# Shaping a minibinder for an LprI family protein

Target, a lysozyme inhibitor LprI family protein from Burkholderiales: MRCTLLALATVSIVTLSHAKVDCKKAMTTLDINACAQADFEVVEKKLNDTYRRVMKSLSKPDEGLAYAEIKKGLIEAQRAWVVFRQKDCDAYYTLHASGTIRTVMYIGCMQNHAEQRIKALEEYAL

Starting binder, 65 residues: MKKEELEKFREKSSRFEAYFVIQLLGASDEEIEFYIELFSKRNKRTVNEEKIKEFREILKILKSD

The two are predicted to dock like this:
């Protein structure tokens, strides 16, 4: 019974923390970068969910060795793609190094790659 | 009014496009054109000449006195 009173106080603190951010009205560099990061994280979750769904669809044994070979190839491709995206977006960040815009442009680069990768992975959803 | 014009731009644009424009408010005209060119090259699948004109128009409005 005593532990339940402490949980109520914690909920109040969290509520106050979330009341001040409106990404539809973000104007400062700090708010814009935070909002862009949050938008990217939604897309990154969708990418990871898509990858897992595709991998699950290729783990069924009834299509013989073709599914195993496709799965192996996609595992290797995804690992290489993660490295590629990071290096490409690091270069793109450097291209913008003279301004405060560089961080939001980096985040946009990461998200754009993720969106394109989602579409490519969905071609393998059998 | 600048505030109303920005709100109209946000409604017909992606959130990222709004972030891009707002981050350019402190840039010189030469820097603005450089960054618009980079943005267009990177996003040519989703950004056409009409959107580029919209970037220039909103920046002109927001930077004016």

The target's site is mostly helical. It includes a loop from C23 to M27, a hydrophobic surface around I32, I101, V104 and M105, a patch formed by Y92, L95 and H96, and the acidic residues D39 and D88.

All structures here are computed, and the binding effects estimated from them have not been tested experimentally. Each candidate is built from and compared with the incumbent, the best design so far. Residues belong to the binder unless marked as the target's.

## Helix 1 and the hydrophobic contacts

What do R10H and L38Y do together? R10, in helix 1, hydrogen-bonds to the backbone of target K24 and A26; L38, in helix 3, rests against target L95 and H96.

Prediction: Binding is much weaker. The binder cannot be placed reliably, and the two replacements' effects cannot be separated.

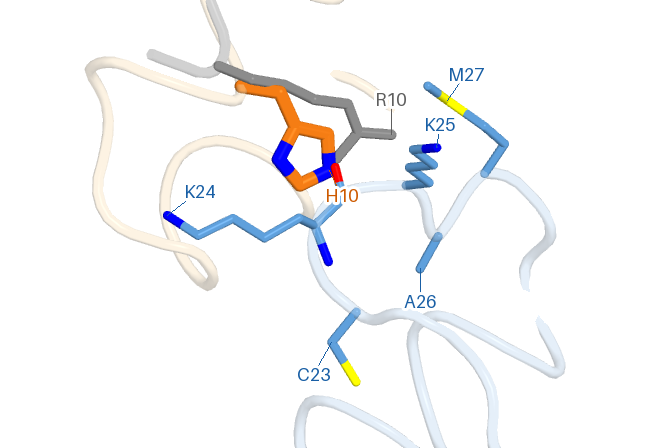
R10H beside target C23 to M27, with the old side chain gray, the new one orange and target residues blue. Throughout, dashed lines are the polar contacts of just the one model drawn; the text follows the consensus of the predictions, so the two can differ.

What about R10S alone, at the arginine that also leans on target K24 and K25?

Prediction: This candidate binds much more weakly, with no dependable binding arrangement. Serine is probably too short to reach the target backbone as arginine does.

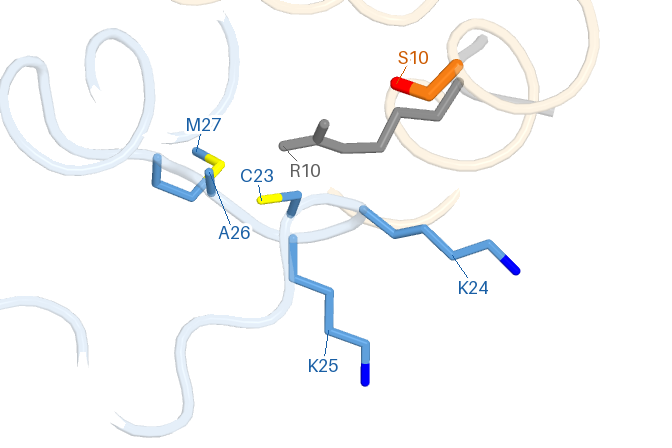
R10S beside the target loop, C23 to M27.

How do I22M and L38F fare? I22, in helix 2, touches target M27 and I32, while L38 meets target L95 and H96.

Prediction: The pair binds much more weakly. M22 keeps the same partners, and F38 trades target H96 for Y92. Both remain hydrophobic, suggesting a poorer shape match at one or both positions.

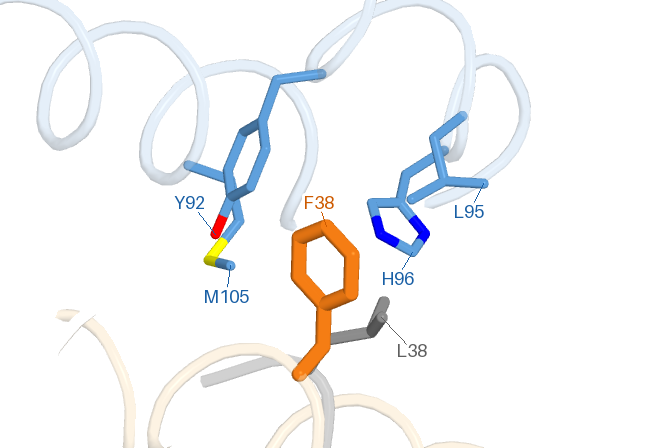
L38F with target Y92, L95, H96 and M105.

What follows from E5A with F16N? E5, in helix 1, has no lasting target contact; F16, in helix 2, covers target V104, M105 and G108.

Prediction: The candidate binds more weakly. A5 stays out of contact, and N16 only grazes target Q111. Asparagine may give up the ring's packing without supplying a useful substitute, though E5A could contribute.

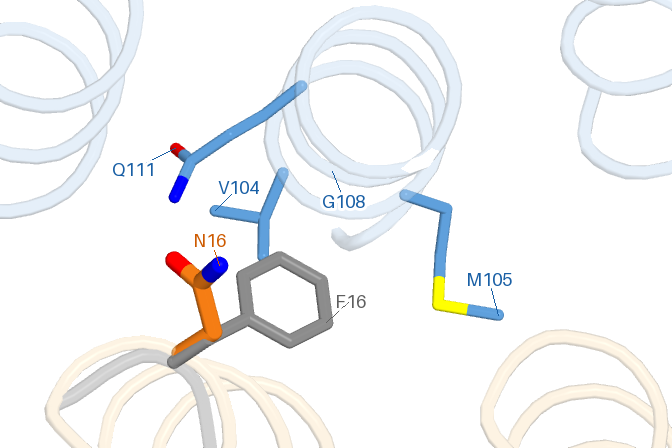
F16N with target V104, M105, G108 and Q111.

Does L38I change anything where leucine meets target L95 and H96?

Prediction: Binding is about the same, and the incumbent stays. I38 touches target Y92 and L95, while Y19 loses its hydrogen bond to target D39. A similarly sized aliphatic side chain appears acceptable here.

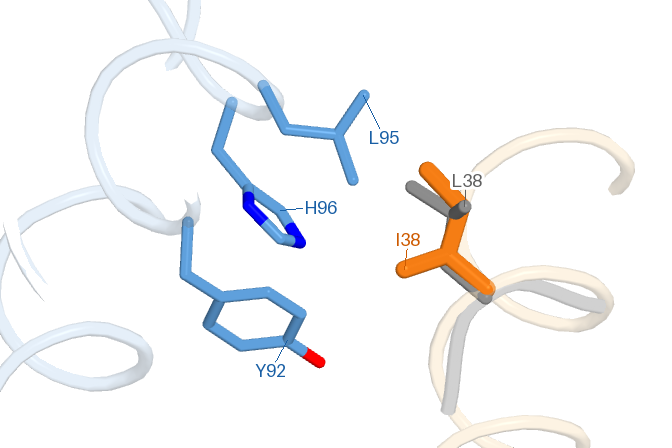
L38I with target Y92, L95 and H96.

## Polar contacts on helices 2 and 3

What happens with Y19V and Y35F? Y19, in helix 2, lies against target I32, C35, A36 and V104 and hydrogen-bonds to target D39. Y35, in helix 3, touches target H96 and I101 and hydrogen-bonds to target S98.

Prediction: This pair binds much more weakly, and its placement is uncertain. Losing Y19's broad contact is a plausible cause, but neither replacement is tested alone.

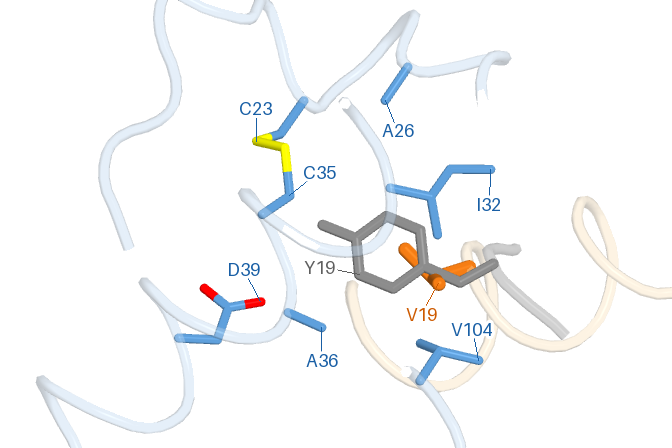
Y19V with target I32, C35, A36, D39 and V104.

What does R42Q do in helix 3, where arginine forms a salt bridge with target D88 and touches target Y92?

Prediction: Binding weakens. Q42 contacts target C109 and makes a backbone hydrogen bond with target N112, which apparently does not compensate for the lost charge pair.

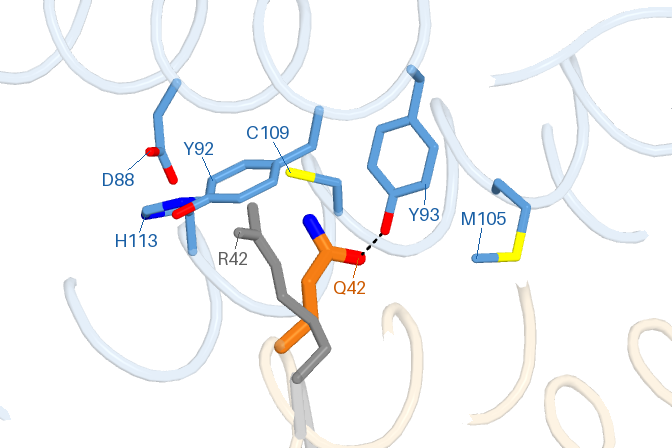
R42Q with target D88, Y92 and C109.

How about R15I with Q23K, both in helix 2? R15 touches target C23 and pairs with target D39; Q23 hydrogen-bonds to target T29 and touches target I32 and I101.

Prediction: The candidate binds much more weakly, and no trustworthy complex emerges. Removing a salt bridge and putting a charge beside hydrophobic residues could each be costly.

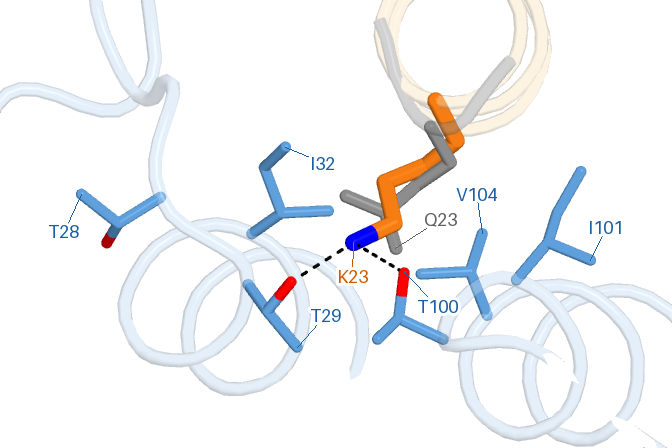
Q23K with target T29, I32, T100 and I101.

## The end of helix 2 and the adjoining loop

What comes of Q23M with A27Y? Q23 sits against target T29, I32 and I101, while loop residue A27 has no persistent partner.

Prediction: The candidate binds more tightly and becomes the incumbent, carrying both replacements forward. M23 loses glutamine's hydrogen bond but keeps its neighbors and adds target T100. Y27 touches target G99 and I101 and hydrogen-bonds to the backbone of target T100 and I101. Either the nonpolar methionine or tyrosine's added reach may help.

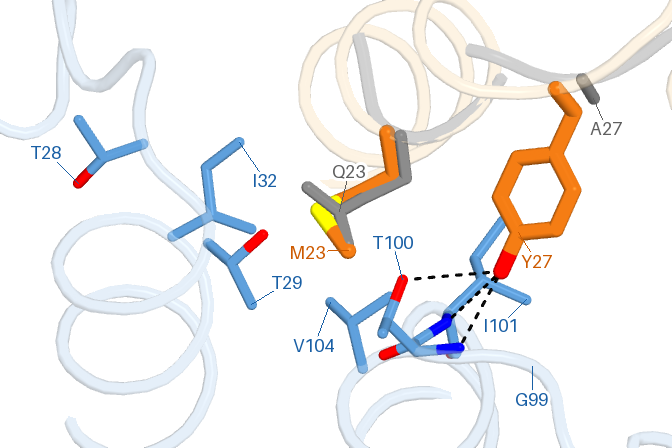
Q23M and A27Y with target T29, I32 and G99 to I101.

What is the effect of I22A with Y27F? I22 touches target M27 and I32; Y27 engages target G99 to I101.

Prediction: The pair binds more weakly. A22 retains only target M27, F27 retains only target I101, and helix 1 loses contacts. Reduced packing and the missing tyrosine hydroxyl are both plausible causes.

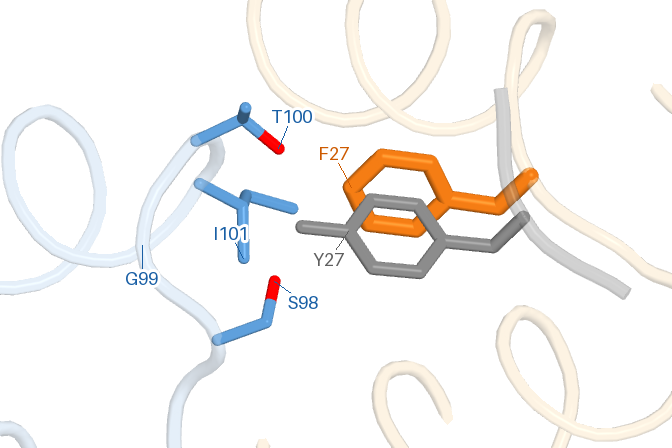
Y27F with target S98 to I101.

## Side chains across the helices

How do Y19W and L38P behave? Y19 contacts target I32, C35, A36, D39 and V104; L38 contacts target L95 and H96.

Prediction: Binding is much weaker, with no well-defined placement. Proline may disrupt helix 3, and tryptophan may be too bulky for tyrosine's space.

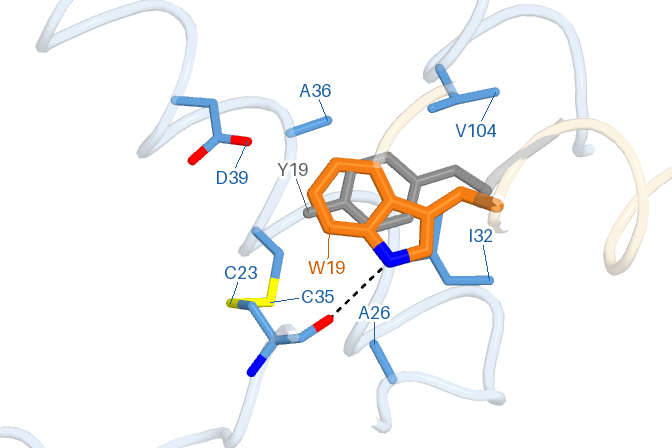
Y19W with target I32, C35, A36, D39 and V104.

What about R10E with L38Q? R10 now hydrogen-bonds to the backbone of target C23, K24 and A26, and L38 still meets target L95 and H96.

Prediction: The candidate binds much more weakly, leaving its contacts unresolved. Glutamate cannot donate arginine's hydrogen bonds, which probably matters, although polar Q38 may also cost packing.

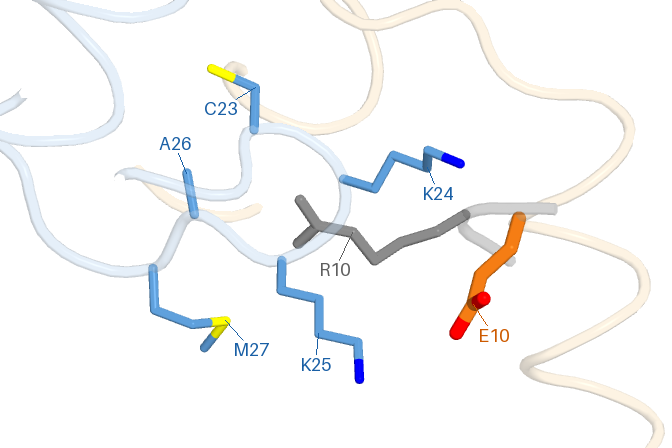
R10E overlaid on the incumbent's pose, beside target C23 to M27.

Does A18S matter, at a helix 2 position without steady target contact?

Prediction: It binds more weakly. S18 also has no partner, and Y35 gains a hydrogen bond to the backbone of target S98, so the contacts do not explain the result. Serine's lower helix propensity might.

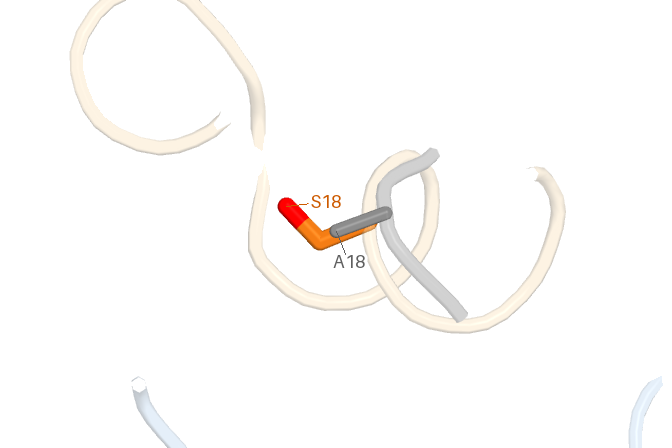
A18S, with no target residue near enough to draw.

What do Y35H and E37K do in helix 3? Y35 touches target H96 and I101; E37 has no regular target contact.

Prediction: This pair binds more tightly, and both replacements enter the incumbent. H35 touches only target H96, and K37 finds no partner. The contacts offer no clear explanation, and neither replacement can be credited alone.

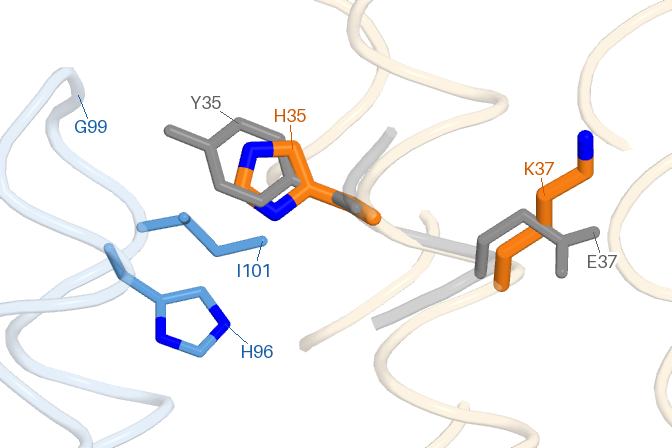
Y35H and E37K with target H96, G99 and I101.

How does R15M with I22K fare? R15 forms a salt bridge with target D39, and I22 rests on target M27 and I32.

Prediction: Binding is much weaker. M15 touches target C23 and K24, without the salt bridge. K22 keeps isoleucine's neighbors and hydrogen-bonds to the backbone of target K24 and A26, while R10 loses its bond to target A26. Lysine may compete with R10, compounding the lost charge pair.

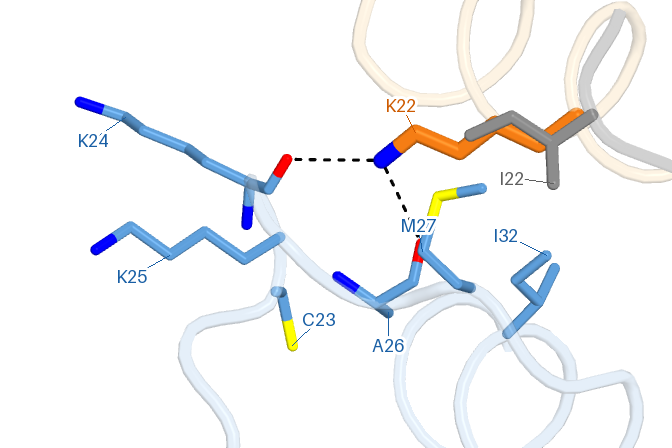
I22K with target C23 to M27 and I32.

What does F16Q do where the ring covers target V104, M105 and G108?

Prediction: The candidate binds more tightly and becomes the incumbent. Q16 hydrogen-bonds to target N112, and F39 regains contact with target M105. Glutamine's extra length may allow a bond that asparagine could not reach, although F16N was tried in a different background.

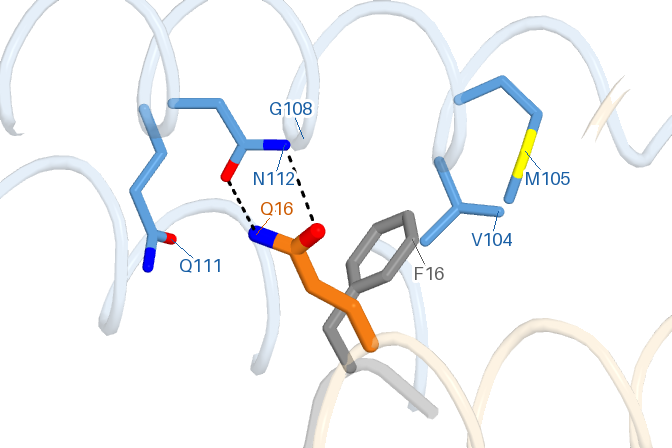
F16Q with target V104, M105, G108, Q111 and N112.

What happens with L38H, at the leucine lying against target L95 and H96?

Prediction: It binds much more weakly and is not kept. H38 retains only target L95, which F34 now also touches, and Y19 loses its bond to target D39. Because L38I loses that bond too without a penalty, a poorly fitting polar ring seems the likelier cause.

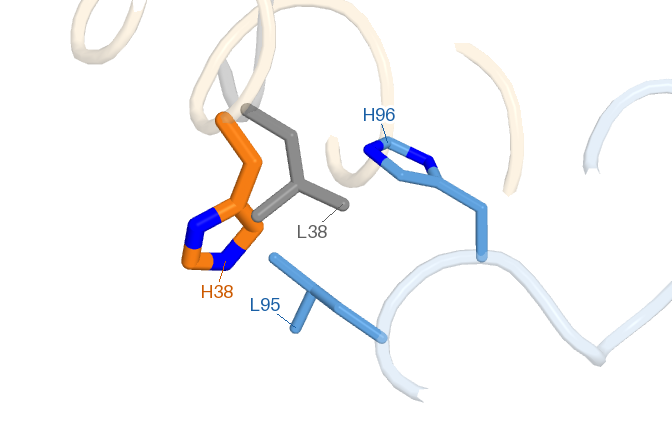
L38H with target L95 and H96.

## The whole interface

The best design carries F16Q, Q23M, A27Y, Y35H and E37K, and is predicted to bind much more tightly than the start, with a confidently modeled interface.

Its sequence: MKKEELEKFREKSSRQEAYFVIMLLGYSDEEIEFHIKLFSKRNKRTVNEEKIKEFREILKILKSD

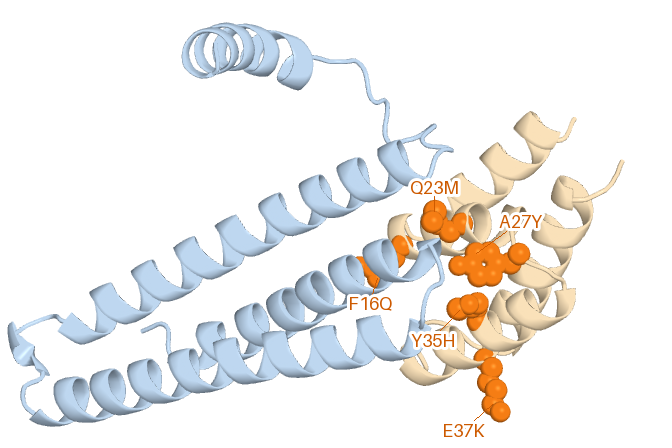
The final complex, target pale blue and binder pale orange, with side chains that differ from the start as orange spheres.

What does this target want from a binder? The predictions favor a hydrophobic helix 2 face, with Y19, F20, I22, M23 and L24 covering the surface around target I32 and I101. Around it they favor long polar side chains: R10 for the target's loop backbone, R15 and R42 for target D39 and D88, Q16 for target N112, and Y27 for the backbone of target T100 and I101. Position 38 suits leucine or isoleucine, and H35 with K37 is favored as a pair. Support for positions 15, 19, 22, 23 and 27 comes from paired replacements, and for 20 and 24 from contacts alone.

The predictions argue against shortening R10, neutralizing R42, or placing histidine at 38 or serine at 18. Less directly, they discourage resizing Y19, replacing I22, removing R15's charge or dropping Y27's hydroxyl.